# Shaping a nanobody against a secreted protein

The target is a secreted protein, or possibly one domain of it, and the binder is a 118-residue nanobody.

Target sequence: MSRTSRALTVTALAACALAGVGAGPAAAADGPLLPHPGPDGLVWVEERTGDGGVASGGAWDGLPTVLTVACEGDGSVRVTMQSQEAEVADFSVDCPAGSTGVGSATMPAGVVRPGSFTIAVDASSESVRWALTVTQPE

Starting nanobody: EVQLVESGGGLVQPGRSLTLSCAASGFTFSLYVMGWYRQAPGKQRELVAAIKRSHTQYADSVKGRFTISRDNAKNSIYLQMNSLRPEDTALYYCARRSVYDGSIEYVWGQGTQVTVSS

Co-folded model of the target and the binder:
Amino acid sequence: MSRTSRALTVTALAACALAGVGAGPAAAADGPLLPHPGPDGLVWVEERTGDGGVASGGAWDGLPTVLTVACEGDGSVRVTMQSQEAEVADFSVDCPAGSTGVGSATMPAGVVRPGSFTIAVDASSESVRWALTVTQPE
Amino acid sequence: EVQLVESGGGLVQPGRSLTLSCAASGFTFSLYVMGWYRQAPGKQRELVAAIKRSHTQYADSVKGRFTISRDNAKNSIYLQMNSLRPEDTALYYCARRSVYDGSIEYVWGQGTQVTVSS
């Protein structure tokens, strides 16, 4: 039963290698900047570049809301969130050239209203790449 | 393959009760939000009830009459429908909610018909 031993170790670090033909060979080697948010997730934008945004629905009543943004590319992003025409979050994230910047806003229960919301991401340049999740943990 | 199979629909008189069941397979059930939706002829599909681990959400029209529950050991959700009214007549769908690339995505069952009529 060799399946078990082999599966575990390789996945962990292969990408970091190293094998790294230079910096990410095809540059296409990246996984997502933020992982899938799981069952508490309302939004997962895996990767965008430059200005963007998302609209979504399904916000639960009575739960807090966490908006998380990760980015790279030697710049910054400004992130705003609207819930029923009210701005409920406004923050910026620095996006390093050689690593990932991460920022978040946590809104208490009652701030994000049930139903739909929108998020805008204003990037400092078209080369800034970013990812975004919204969750409502229990 | 993800499958959702509803059962328990039927013809009932107003004021009576009915329990719908949905058996799920092909995914790690406990990790997903599940729900019941319904669609009457000529209308858009609408939320009836949704459940996370224990937090629930109901359409206003069914609050106090319908109860959603889940049993993770049986990979199932249920909808207890009490005090049924003719306007509850619809095709009822089980749904798995997940998020993908910006929005909520649904996997739907085939639906089970509930008809409330004298």

Residues are numbered sequentially along each chain, with no antibody numbering scheme. The site spans the target's loops and strands around His36 to Trp44 and Ala55 to Leu63, plus Gln136 and Glu138 at the end of the chain.

At the start, the nanobody's first two binding loops, CDR1 and CDR2, gather around target Trp60, and CDR2 forms salt bridges with target Asp40. The third loop, CDR3, lies against the strand carrying target Trp44. Each variant is built on the incumbent, the best design so far, and compared with it. All structures and effects on binding here come from computation, and none from experiment.

## Variant 1

Q: Are asparagine in place of Lys52 and tryptophan in place of Gly102 likely to hurt the interaction?

A: Yes, the pair is predicted to hurt it. In the incumbent, Lys52 in CDR2 forms a salt bridge with target Asp40, rests against target Trp60 and Glu138, and hydrogen-bonds to the backbone of target Gln136. Gly102 in CDR3 shares a backbone hydrogen bond with target Trp44. The variant cannot be placed reliably on the target. Lost charge or added bulk could be responsible, but the swaps cannot be judged separately.

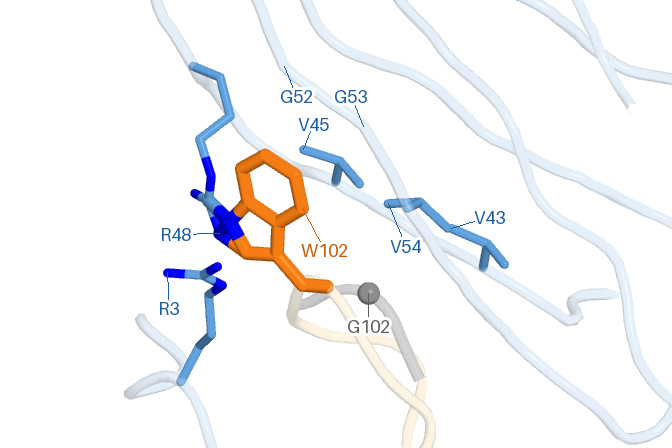
Tryptophan in place of Gly102, with the old residue gray, the new one orange, and target residues including Val43, Val45 and Arg48 blue. Here and below, any dashes link polar atoms that lie close in one sampled model; some don't hold up in repeat predictions, and the text doesn't count them.

## Variant 2

Q: With serine in place of Asp101, does the nanobody bind more or less avidly?

A: More avidly, by prediction. Asp101 in CDR3 has a salt bridge with target Arg48 and a backbone hydrogen bond with target Trp44. Serine trades both for a hydrogen bond to target Glu46, while binder Arg97 settles against target Gly58. A small, neutral hydroxyl side chain may suit the neighborhood of that glutamate better than another negative charge. This variant becomes the incumbent.

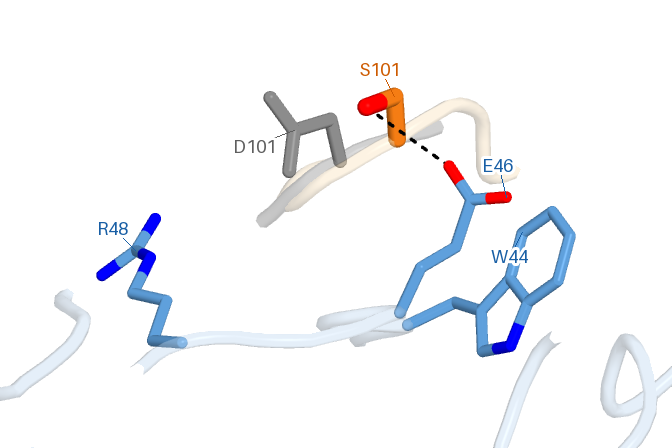
Serine in place of Asp101, beside target Trp44, Glu46 and Arg48.

## Variant 3

Q: Is the variant with proline in place of Ile104 worth synthesizing for tighter binding?

A: No, it is expected to bind worse. Ile104 in CDR3 makes a hydrophobic contact with target Leu42, whereas proline finds no lasting partner. The nanobody shifts, separating binder His55 from target Asp61 and Gly62, and binder Arg97 from target Trp60. Proline's ring restricts the backbone, so it may bend the loop as well as remove useful packing.

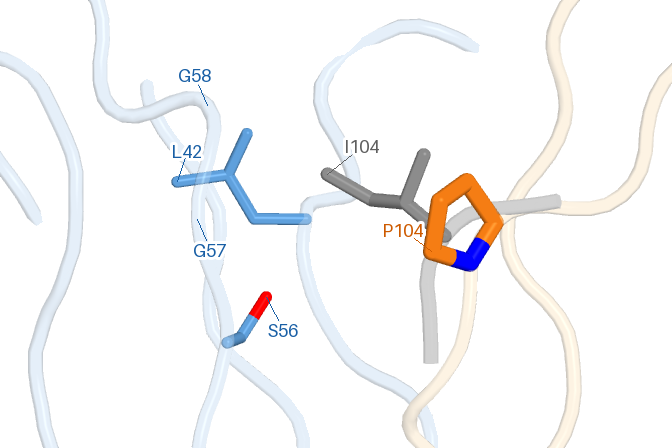
Proline in place of Ile104, near target Leu42, Ser56 and Gly58.

## Variant 4

Q: Is tyrosine in place of Val99 likely to strengthen binding?

A: No, the prediction is weaker binding. Val99 in CDR3 nestles among target Gly41, Leu42, Val43 and Trp44, and its backbone hydrogen-bonds to target His36. No dependable arrangement emerges for the tyrosine variant, so its contacts are unknown. A space that fits valine is plausibly too tight for an aromatic ring.

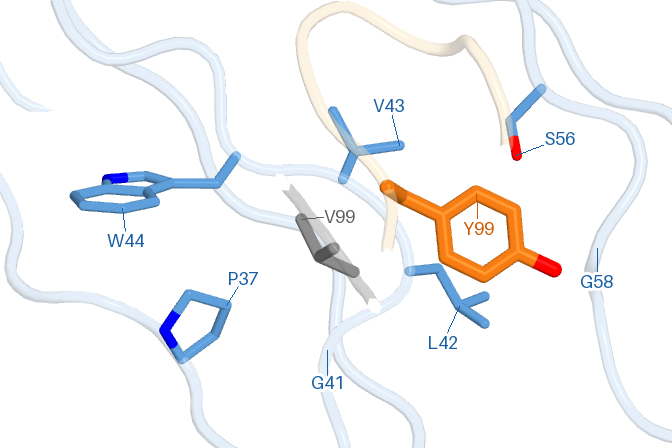
Tyrosine in place of Val99, with target Gly41, Leu42, Val43 and Trp44.

## Variant 5

Q: Would isoleucine in place of Leu31, together with alanine in place of Val33, hurt the interaction?

A: No, the pair is predicted to help. Both swaps lie in CDR1. Leu31 only grazes target Pro39, while isoleucine sits against its ring. Alanine keeps valine's contact with target Trp60, and binder Gln57 gains a hydrogen bond to the backbone of target Asp61. The nonpolar surfaces may fit more closely, though neither swap can take the credit alone. Both are carried forward.

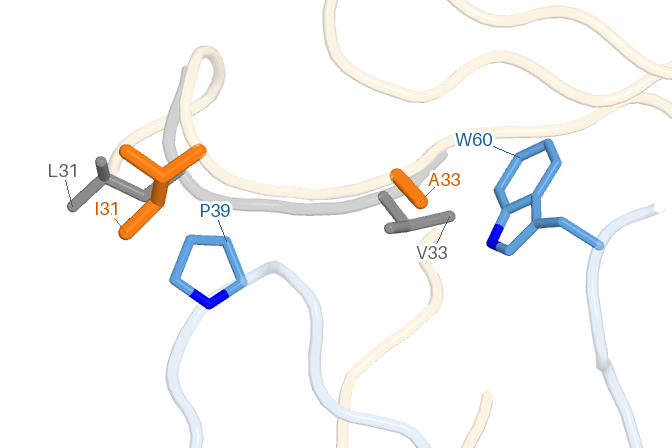
Isoleucine in place of Leu31 and alanine in place of Val33, with target Pro39 and Trp60.

## Variant 6

Q: With lysine in place of Arg53, is binding more or less avid?

A: More avid, as modelled. Arg53 in CDR2 forms salt bridges with target Asp40 and Glu138 and lies against the latter. Lysine keeps only the hydrogen bond from its own backbone to Glu138.

However, three contacts appear at target Pro39: binder Tyr32 and Ser98 pack against it, and binder Val99 bonds to it backbone to backbone. The slimmer lysine may let the loops settle there, outweighing the lost salt bridges. Lys53 joins the incumbent.

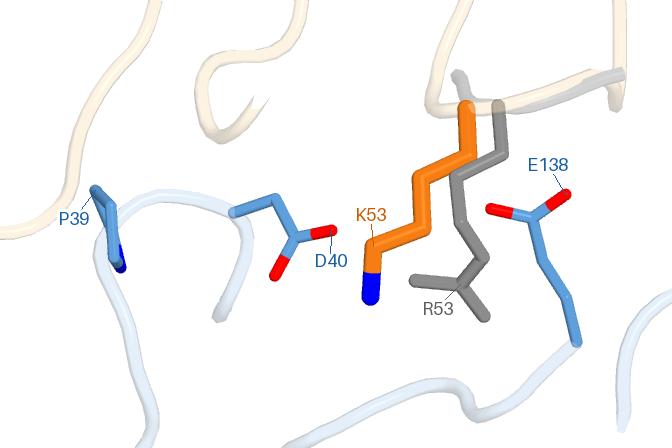
Lysine in place of Arg53, with target Pro39, Asp40 and Glu138.

## Variant 7

Q: If the goal is tighter binding, is asparagine in place of Ile31 worth making?

A: No, its predicted binding is far worse. Isoleucine rests on target Pro39, but asparagine hardly reaches it, and the Pro39 contacts just gained by binder Tyr32, Ser98 and Val99 disappear. A new salt bridge from binder Lys53 to target Asp40 does not compensate. A polar amide is probably a poor partner for the proline's nonpolar ring.

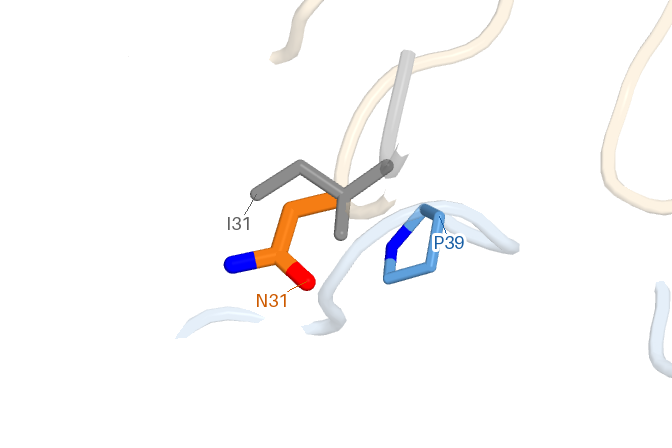
Asparagine in place of Ile31, beside target Pro39.

## Variant 8

Q: Is leucine in place of Ile104 likely to tighten binding?

A: No, it is computed to weaken it. Leucine keeps isoleucine's contacts with target Leu42 and Gly58 and adds a backbone hydrogen bond with that Leu42. Binder Val99 now meets target Pro37, but the same three contacts at target Pro39 are lost. Isoleucine branches closer to the backbone than leucine does, which may hold CDR3 in a more suitable shape.

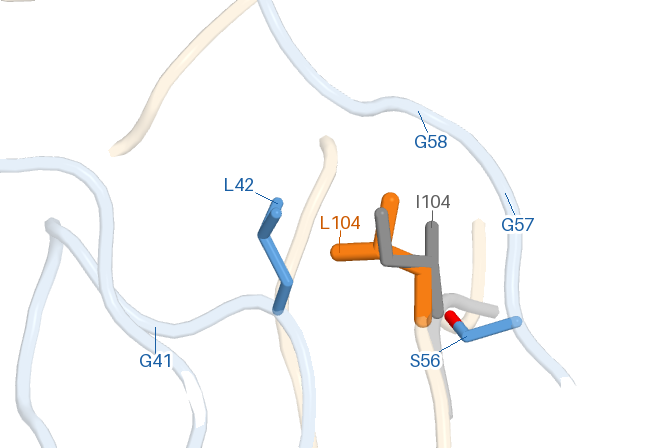
Leucine in place of Ile104, with target Leu42, Ser56 and Gly58.

## Variant 9

Q: Is aspartate in place of Ile104 likely to harm the interaction?

A: Yes, a large loss is predicted. Aspartate gives up the packing against target Leu42 and Gly58 and holds no stable contact. Binder Tyr100 gains backbone bonds with target Leu42 and Trp44 and touches target Val54. Meanwhile, binder Tyr32 and Ser98 leave target Pro39, and binder Val99 loses its bond to target His36. A charge facing this nonpolar patch probably forces CDR3 to rearrange.

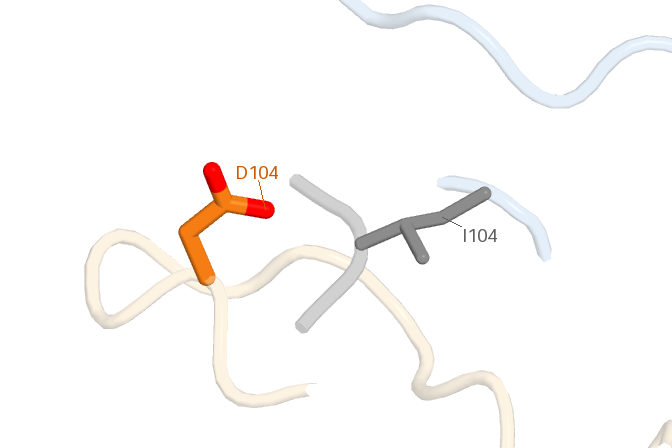
Aspartate in place of Ile104, with the old binder laid onto the new pose and no target residue close enough to draw.

## Variant 10

Q: Does methionine in place of Ser98 make the nanobody bind more or less avidly?

A: Less avidly, the prediction suggests. Ser98 in CDR3 lies against target Pro39, whereas methionine merely brushes target His36. Binder Val99 picks up target Pro37 but loses its backbone bond with target Pro39. The long, flexible side chain seems to surrender serine's contact without finding a firm replacement.

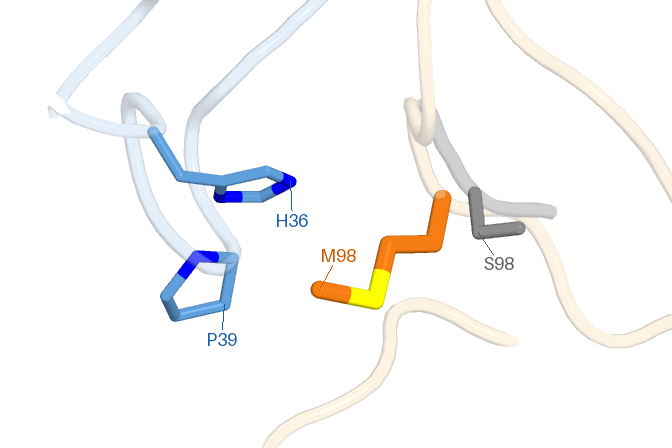
Methionine in place of Ser98, with target His36 and Pro39.

## Variant 11

Q: Does histidine in place of Lys53 merit synthesis as a tighter binder?

A: No, it is expected to bind less well. Both residues hydrogen-bond through their backbone to target Glu138, so the contacts do not explain the difference. Histidine is mostly uncharged at neutral pH and may feel less attraction to the acidic target residues Asp40 and Glu138.

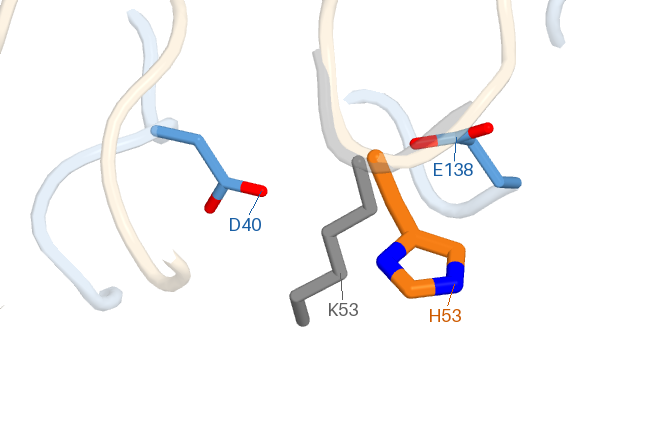
Histidine in place of Lys53, with target Asp40 and Glu138.

## Variant 12

Q: Should tyrosine in place of Ala50 strengthen binding?

A: No, modelled binding is much weaker. Ala50 in CDR2 sits directly against target Trp60, and the tyrosine variant yields no trustworthy bound structure. Alanine's single methyl group probably leaves room for the target's tryptophan, which a second large ring would crowd out.

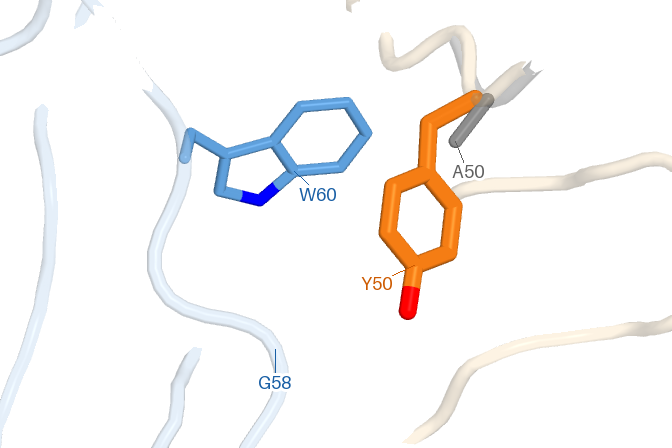
Tyrosine in place of Ala50, laid onto the earlier design's pose beside target Gly58 and Trp60.

## Variant 13

Q: Would arginine in place of Tyr100 hurt the interaction?

A: Yes, it is predicted to. Tyr100 in CDR3 only skims target His36 and Trp44, and arginine retains just the faint Trp44 contact. Binder Val99 gains packing against target His36 and Pro37 but loses its backbone bond with target Pro39, which binder Tyr32 and Ser98 also leave. Even a residue with little direct contact may help position its neighbors.

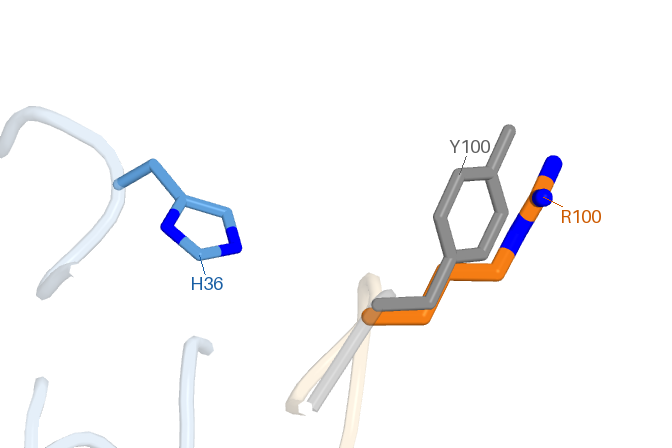
Arginine in place of Tyr100, near target His36.

## Variant 14

Q: With alanine in place of Gln57 and valine in place of Gly102, is binding more or less avid?

A: Far less avid, as computed. Gln57 in CDR2 lies against target Trp60 and hydrogen-bonds to the backbone of target Asp61. Alanine loses the bond and scarcely meets the ring. Val102 preserves glycine's backbone bond with target Trp44.

Binder His55 also loses its bond to target Asp61 and rearranges its contacts with target Gly62 and Glu138, while binder Lys52 gains a salt bridge to that glutamate. A looser hold around target Trp60 is a plausible cause, but valine's bulk may contribute too.

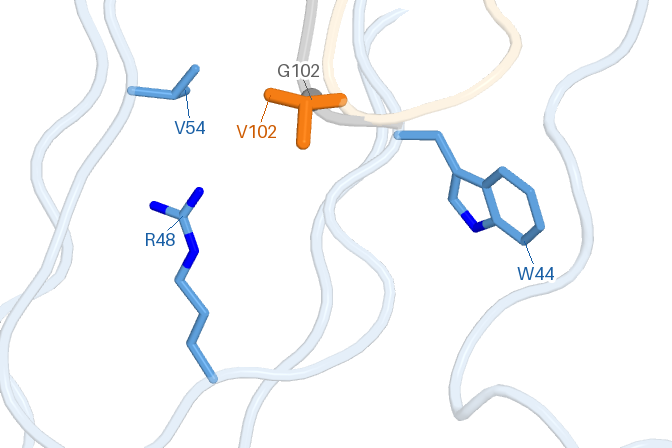
Valine in place of Gly102, with target Trp44, Arg48 and Val54.

## Variant 15

Q: For tighter binding, is lysine in place of Gly102 worth synthesizing?

A: No, it is predicted to bind much worse. Glycine's backbone bond with target Trp44 vanishes, and lysine makes no persistent contact. The three contacts from binder Tyr32, Ser98 and Val99 to target Pro39 go too. Glycine's small size and backbone freedom may be what lets this turn fit against the strand.

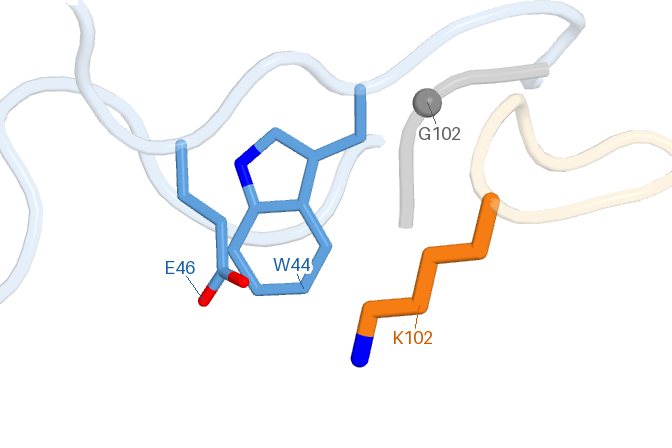
Lysine in place of Gly102, with target Trp44 and Glu46.

## Variant 16

Q: Is tyrosine in place of Ser98 likely to strengthen binding?

A: No, the predicted effect is about neutral. Tyrosine keeps serine's contact with target Pro39 and adds target His36. In exchange, binder Ile31 and Tyr32 stop packing against Pro39, and binder Val99 loses its backbone bond there. Unlike methionine, the flat ring seems to supply enough contact to offset what it disturbs. The incumbent stays.

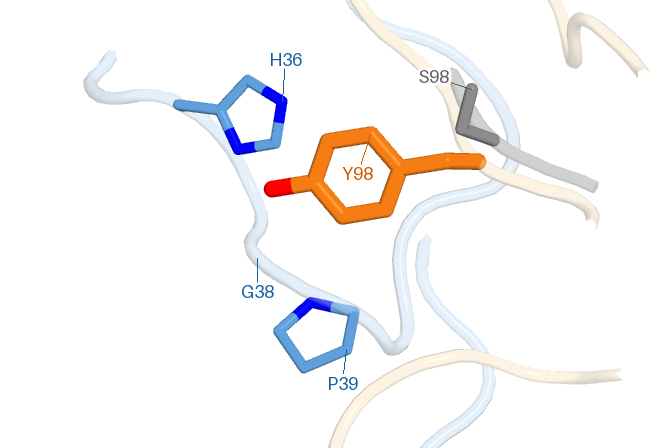
Tyrosine in place of Ser98, with target His36, Gly38 and Pro39.

## The resulting design

The best design is variant 6, which carries isoleucine in place of Leu31, alanine in place of Val33, lysine in place of Arg53 and serine in place of Asp101. It is predicted to bind far better than the starting nanobody, and its interface is modelled with confidence.

Final nanobody: EVQLVESGGGLVQPGRSLTLSCAASGFTFSIYAMGWYRQAPGKQRELVAAIKKSHTQYADSVKGRFTISRDNAKNSIYLQMNSLRPEDTALYYCARRSVYSGSIEYVWGQGTQVTVSS

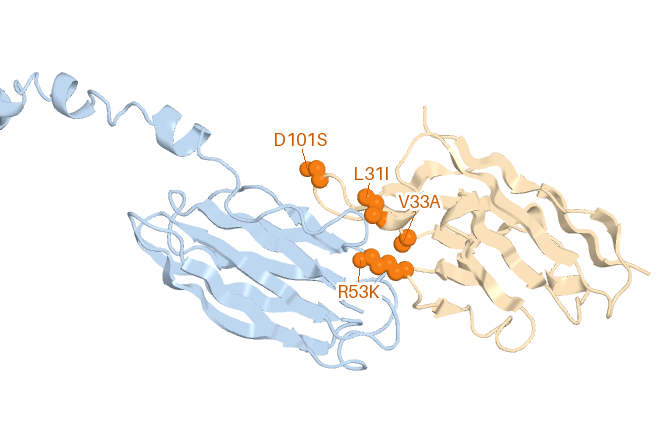
The whole final complex, with the target pale blue, the binder pale orange and the side chains that differ from the start as orange spheres.

## What this target wants from a binder

Around target Trp60, the predictions favor small side chains at binder positions 33 and 50, surrounded by Lys52, His55, Gln57 and Arg97, which combine packing with polar bonds. Near target Asp40 and Glu138, they prefer lysine at binder position 53 to arginine or histidine, even though arginine makes more salt bridges.

At target Pro39, they favor nonpolar isoleucine at binder position 31, supported by Tyr32, Ser98 and Val99, with tyrosine tolerated at 98. Along the target's Leu42 to Glu46 stretch, the preferred binder residues are compact valine at 99, tyrosine at 100, neutral serine at 101, glycine at 102 and isoleucine at 104.

The predictions argue against a large ring at binder position 50 or 99, a polar amide at 31, methionine at 98, and a long, positively charged side chain at 100 or 102. At 104 they disfavor aspartate most, but also proline and even the closely related leucine.